User: The target is a CSD domain-containing protein: MPTGTVKWFNTTKGYGFIAPEGGGSDVFVHISAVERSGLTGLADDQKVSFELAEGRDGRQMASDLKLL
The starting antibody Fv, with heavy (HC) and light (LC) chains each numbered sequentially: VH: QVQLLESGGKLVKPGGSLRLSCAASGFTIDDYLMIWIRQAPGKGLEWISYIFADLDVGIYADSLMGRFTISRDNAKNSLYLQMNSLRTEDTAVYYCARRKLQRNSKGESETFIDHWGQGTLVTVSS VL: DIVMTQSPLSLPVTPGEPASISCRSSQSLLSTNGKTYFEWYLQKPGQSPQLLIYLVSKRYSGVPDRFSGSGSGTDFTLKISRVEAEDAGVYYCMQMNIRSITFGGGTKVEIK
All structures and binding outcomes here are computed, not measured.

In the first trial, is HC D54Y expected to enhance or reduce affinity?

Advisor: It is expected to reduce it. In CDR-H2, HC D54 forms a salt bridge with target loop residue R56. Tyrosine still lies against the arginine but cannot pair with its charge, a likely cost. The HC D31 bridge to target R56 and the HC A53 backbone hydrogen bond to target D57 also disappear.

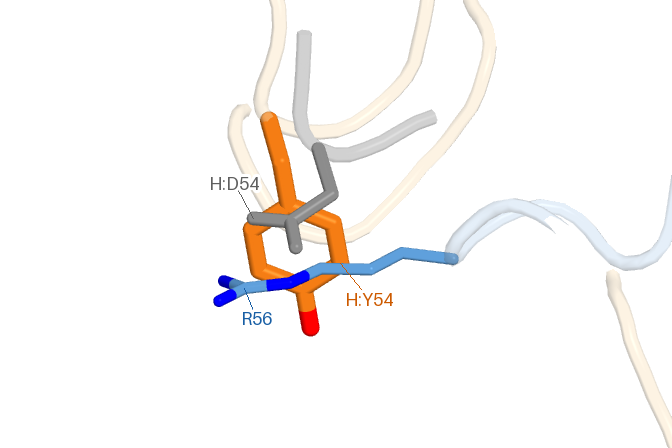
HC D54Y beside target R56, with the old side chain gray, the new one orange and the target blue. The close-ups each come from a single predicted structure, whose polar contacts are dashed; the text counts only contacts that most of the models share.

User: Does HC F52N retain less affinity than the baseline?

Advisor: Yes, it is predicted to retain far less. HC F52 in CDR-H2 rests against target strand residue F28, an aromatic contact that small, polar asparagine probably cannot replace. The variant's placement is too uncertain to describe its contacts.

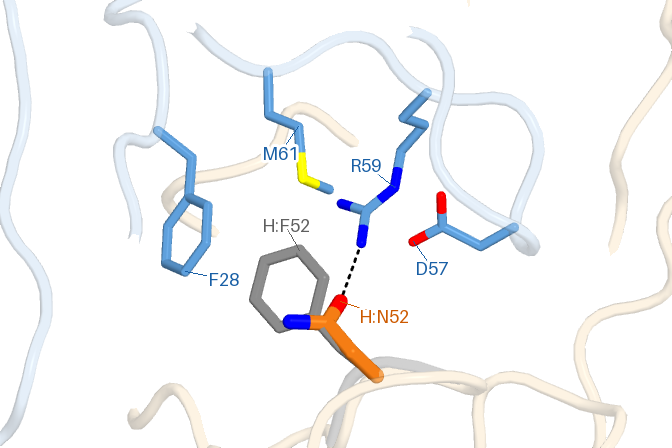
HC F52N with target F28, D57, R59 and M61.

User: True or false: HC L55T strengthens binding.

Advisor: False; modelled binding gets much weaker. This CDR-H2 leucine touches target H30 and M61, while threonine keeps only the histidine. New bonds from HC D30 to target R56 apparently cannot offset the lost hydrophobic reach.

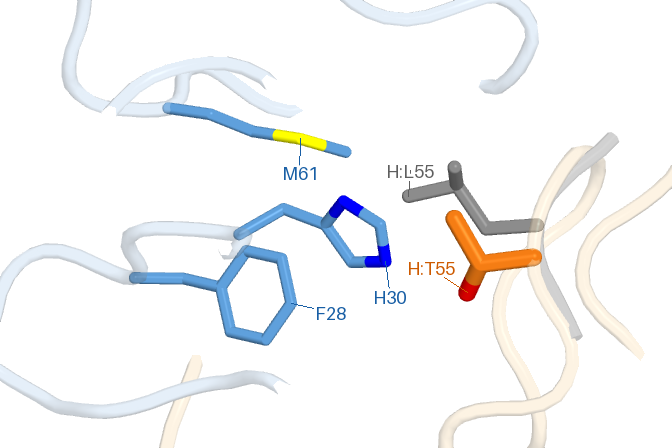
HC L55T with target F28, H30 and M61.

User: Should HC L33A raise or lower affinity?

Advisor: It is expected to lower it. Both side chains contact target D57 from CDR-H1, and LC N33 gains a contact with target Q60, but alanine probably fills the space less well.

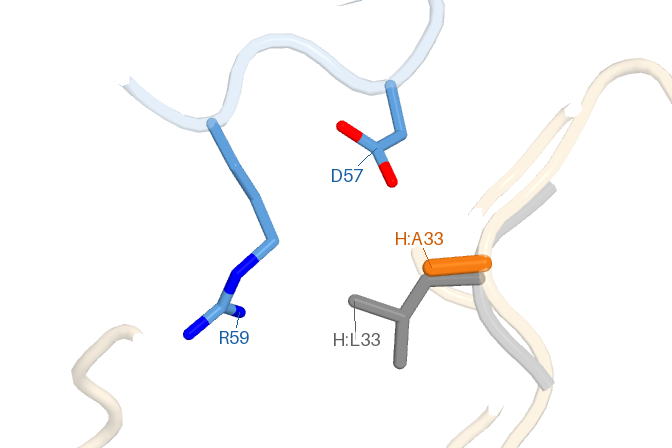
HC L33A near target D57 and R59.

User: Does HC D31Q hold less affinity than the baseline?

Advisor: No, predicted affinity is about the same, and the baseline stays. Glutamine in CDR-H1 still touches target R56 but loses the salt bridge. New hydrogen bonds to that arginine from HC D30 and HC D54 may compensate.

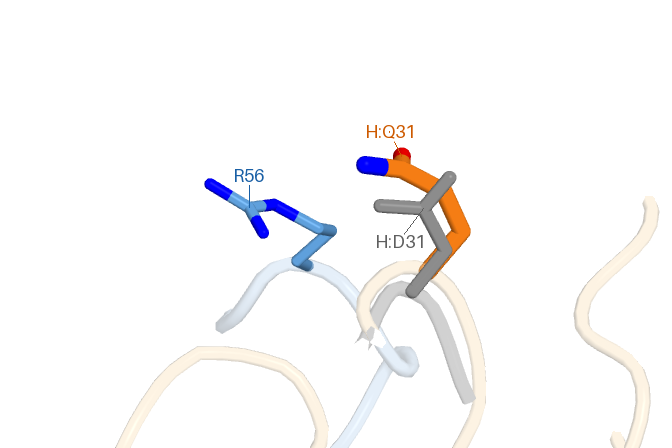
HC D31Q beside target R56.

User: True or false: HC G58S tightens binding.

Advisor: False; predicted binding weakens. Either residue at this CDR-H2 position only grazes target Y15, but with serine, HC A53 loses its hold on target D57. Glycine may allow a backbone shape that serine disfavors.

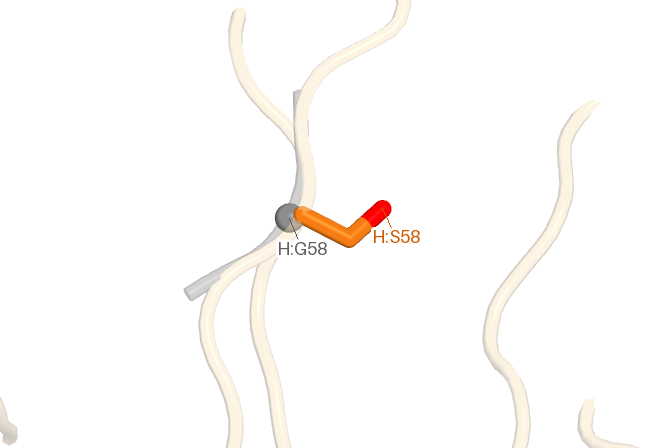
HC G58S, with no target residue close enough to draw.

User: Is LC L30S expected to enhance or reduce affinity?

Advisor: It is expected to enhance it, and the swap joins the baseline. The CDR-L1 leucine has no consistent target contact. Serine brushes target G24 and S25, while LC N33 gains contact with target Q60. These small changes do not clearly explain the gain.

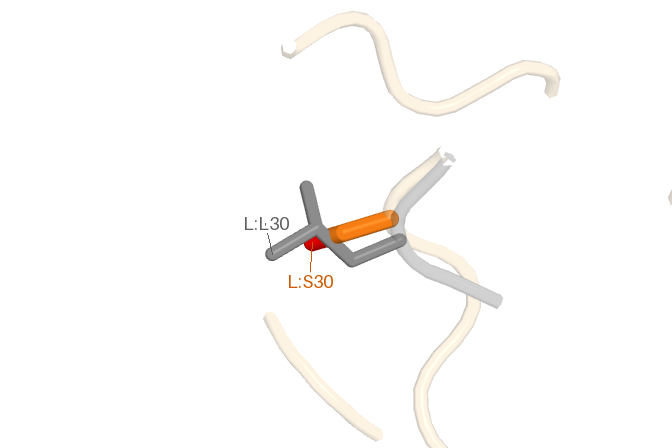
LC L30S, with no target residue near enough to show.

User: Does LC R99I retain less affinity than this new baseline?

Advisor: Yes, far less in the prediction. LC R99 in CDR-L3 lies against target F17 and forms a salt bridge with target D26, despite the positive target K7 nearby. Isoleucine touches target F17 and F28 but loses the bridge, and HC contacts rearrange. Hydrophobic contact alone seems insufficient here.

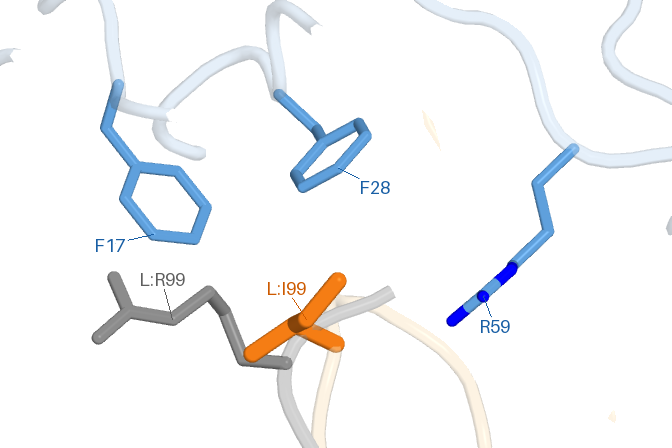
LC R99I with target F17, F28 and R59, the old binder overlaid on the new pose.

User: True or false: HC F52W strengthens binding.

Advisor: False; computed binding is far weaker. Tryptophan keeps phenylalanine's contacts with target F28, R59 and M61 and adds target D57, but the HC A53 backbone bond to that aspartate is lost. Taken with the asparagine result, this suggests a space sized for phenylalanine.

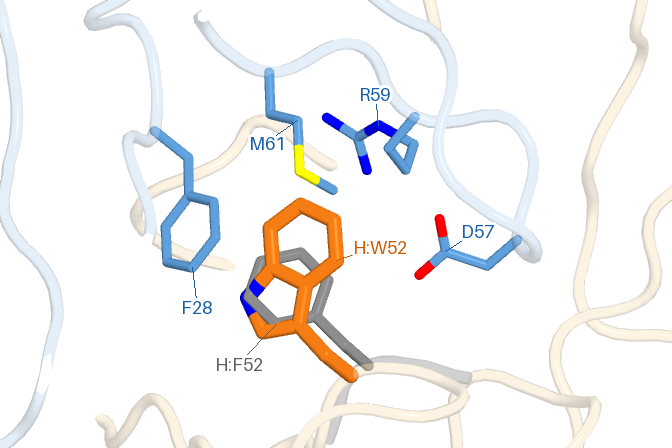
HC F52W among target F28, D57, R59 and M61.

User: Should LC R99E raise or lower affinity?

Advisor: It is expected to lower it sharply. Glutamate keeps the target F17 contact and forms a salt bridge with target K7, but puts like charge beside target D26. Both swaps here lose the bridge to that aspartate, suggesting it is the more valuable partner.

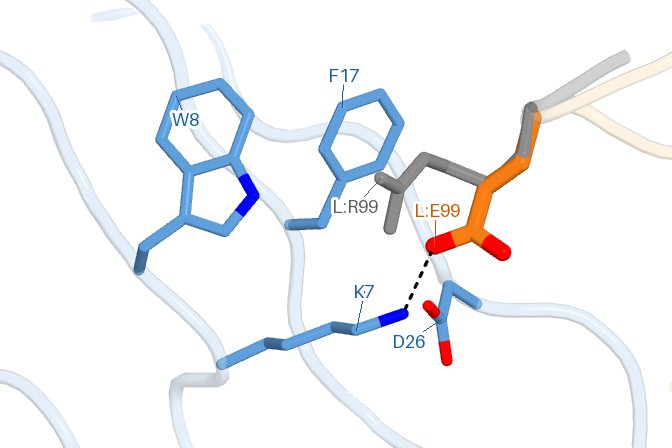
LC R99E with target K7, W8, F17 and D26.

User: Does HC R103S retain less affinity than the baseline?

Advisor: Yes, it is predicted to retain less. The CDR-H3 arginine forms a salt bridge with target strand residue E54. Short, neutral serine makes no lasting target contact, which probably explains the drop.

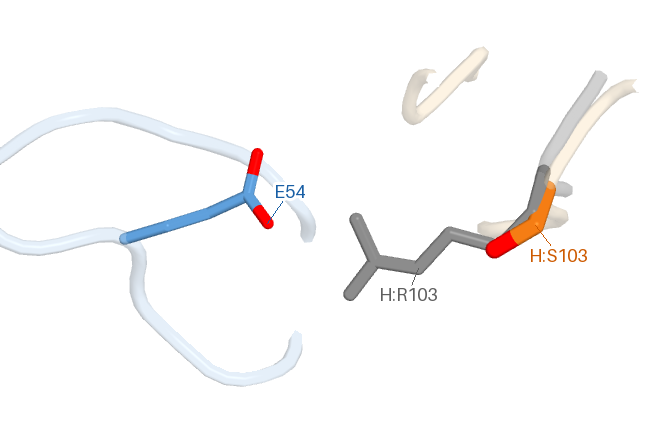
HC R103S near target E54.

User: True or false: HC S109T improves binding.

Advisor: False; modelled binding gets much weaker. Both residues hydrogen-bond to target E54 from CDR-H3, but HC F52 loses contact with target R59 and HC A53 loses its bond to target D57. The added methyl may shift the fit, though the local contact does not explain so large a loss.

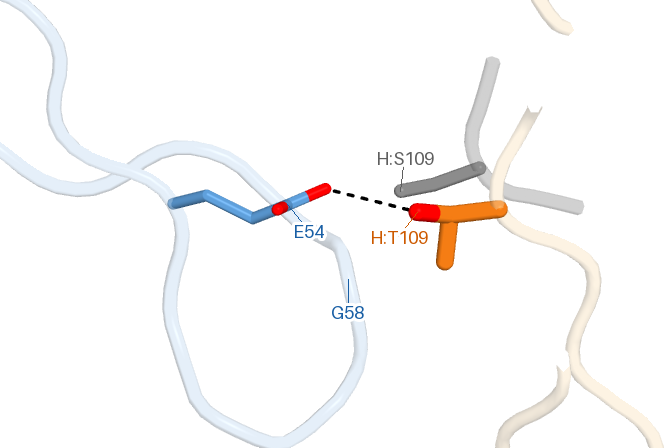
HC S109T with target E54 and G58.

User: Is LC I98V expected to enhance or reduce affinity?

Advisor: It is expected to do neither, so isoleucine stays. Both CDR-L3 side chains nestle against target F17, D26 and F28, so the extra carbon seems dispensable.

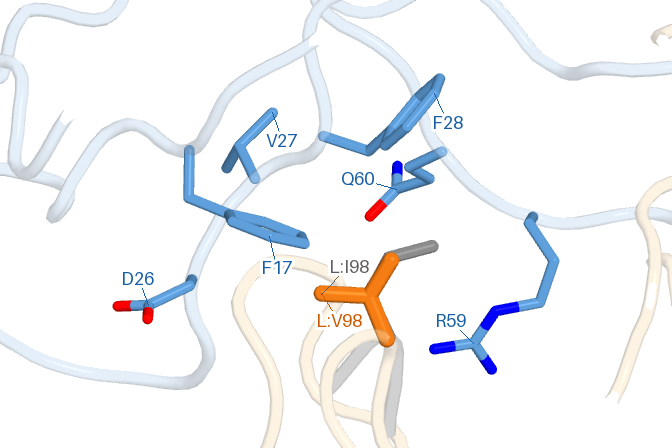
LC I98V among target F17, D26, V27, F28, R59 and Q60.

User: Does HC D54E hold less affinity than the baseline?

Advisor: Yes, computed affinity falls. Glutamate preserves both the packing and the salt bridge with target R56, so the contacts leave this unexplained. Its extra length may make the pairing less favorable.

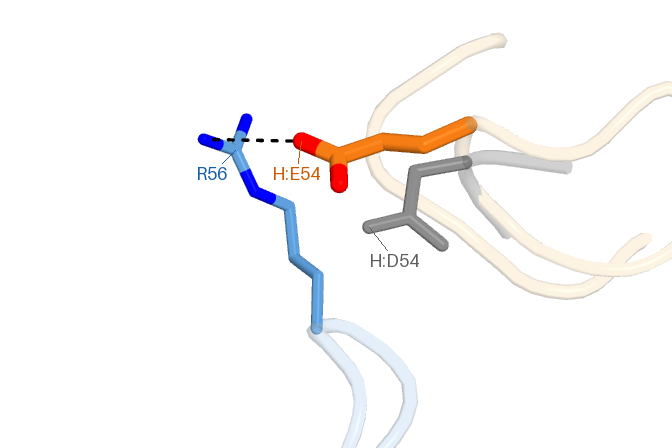
HC D54E beside target R56.

User: True or false: HC V57I strengthens binding.

Advisor: True, predicted binding improves, and the swap is carried forward. Both CDR-H2 residues meet target Y15 and F28. The larger isoleucine probably covers these aromatic strand residues more fully.

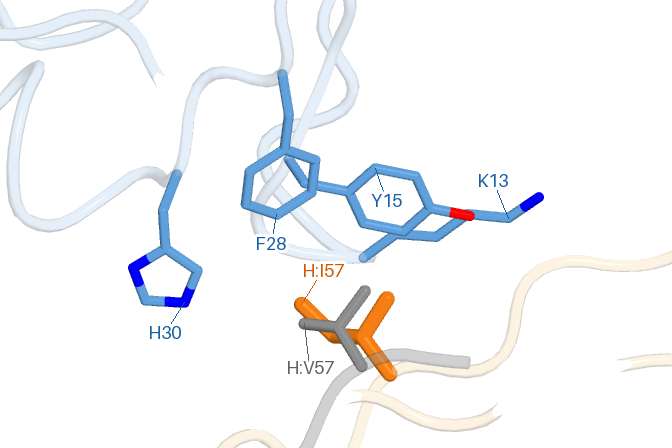
HC V57I with target K13, Y15, F28 and H30.

User: Should LC S31Q raise or lower affinity?

Advisor: It is expected to lower it. The CDR-L1 serine has no regular target partner, and glutamine only skims target S25. Elsewhere, target R59 gains packing but loses a hydrogen bond with HC A53 and a salt bridge with HC D54, possibly a poor trade.

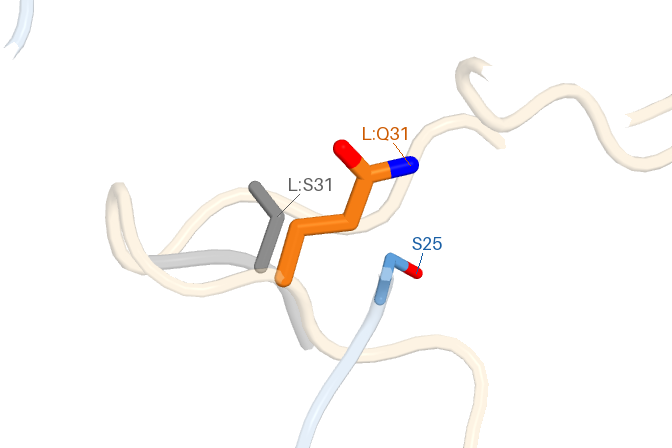
LC S31Q near target S25.

User: Does LC T32L retain less affinity than the baseline?

Advisor: No, it is predicted to hold more, and it becomes the baseline. Threonine in CDR-L1 touches only target P20. Leucine also reaches target F50 and L52, plausibly burying a hydrophobic patch.

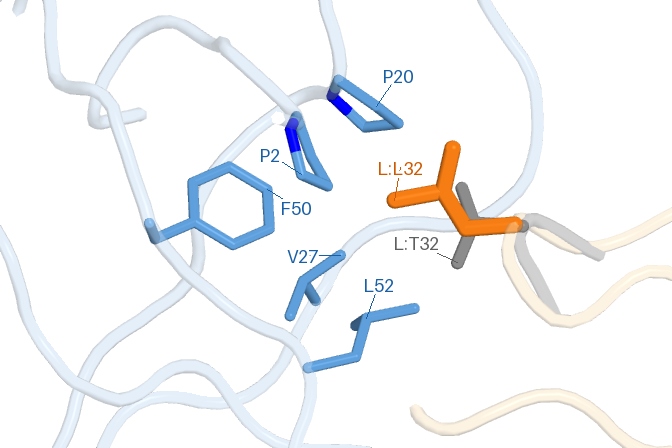
LC T32L with target P2, P20, V27, F50 and L52.

User: True or false: HC L33V tightens binding.

Advisor: False; modelled binding weakens. Valine still touches target D57, but HC A53 loses its backbone bond to that residue, even as HC Y50 gains contacts with target R59. As with alanine, a shorter side chain seems to fit less well.

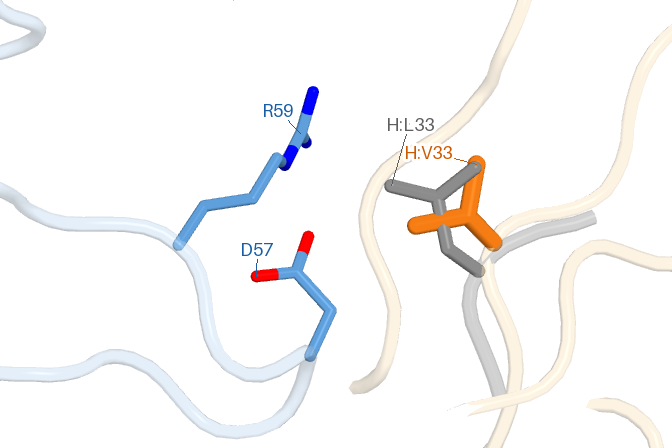
HC L33V near target D57 and R59.

User: Which design is best overall?

Advisor: The one carrying LC L30S, HC V57I and LC T32L. Its interface is confidently modelled, and it is predicted to bind far better than the start: VH: QVQLLESGGKLVKPGGSLRLSCAASGFTIDDYLMIWIRQAPGKGLEWISYIFADLDIGIYADSLMGRFTISRDNAKNSLYLQMNSLRTEDTAVYYCARRKLQRNSKGESETFIDHWGQGTLVTVSS VL: DIVMTQSPLSLPVTPGEPASISCRSSQSLSSLNGKTYFEWYLQKPGQSPQLLIYLVSKRYSGVPDRFSGSGSGTDFTLKISRVEAEDAGVYYCMQMNIRSITFGGGTKVEIK

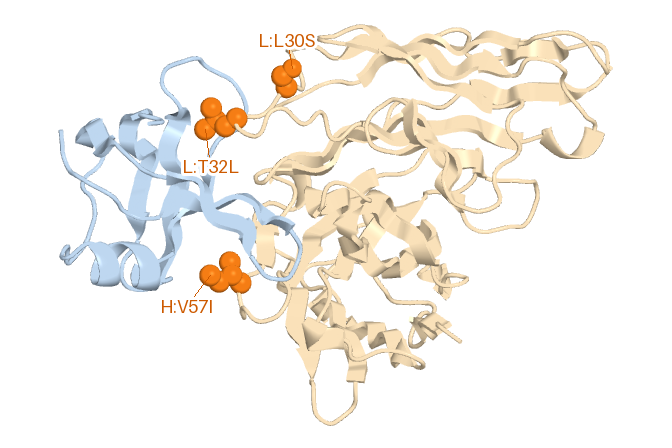
The final complex, with the target pale blue, the binder pale orange and side chains that differ from the start as orange spheres.

User: What does this target want from a binder?

Advisor: The predictions favor well-fitted hydrophobic side chains over the target's strand residues Y15, F17, F28 and H30: phenylalanine at HC 52, leucine at HC 55, isoleucine at HC 57, and isoleucine or valine at LC 98. Leucine at LC 32 extends that cover to target P20, F50 and L52, and leucine at HC 33 suits target D57.

They also favor specific polar pairs: HC D54 with target R56, HC R103 and HC S109 with target E54, and LC R99 with target D26. The HC D31 salt bridge appears replaceable, and serine is preferred to leucine at LC 30.

The changes to avoid, by these predictions, are removing or reversing the favored charges, resizing HC F52, shortening HC L33 or HC L55, and enlarging HC D54, HC G58, HC S109 or LC S31. Many disfavored swaps also lose the HC A53 backbone hydrogen bond to target D57, so it looks worth preserving.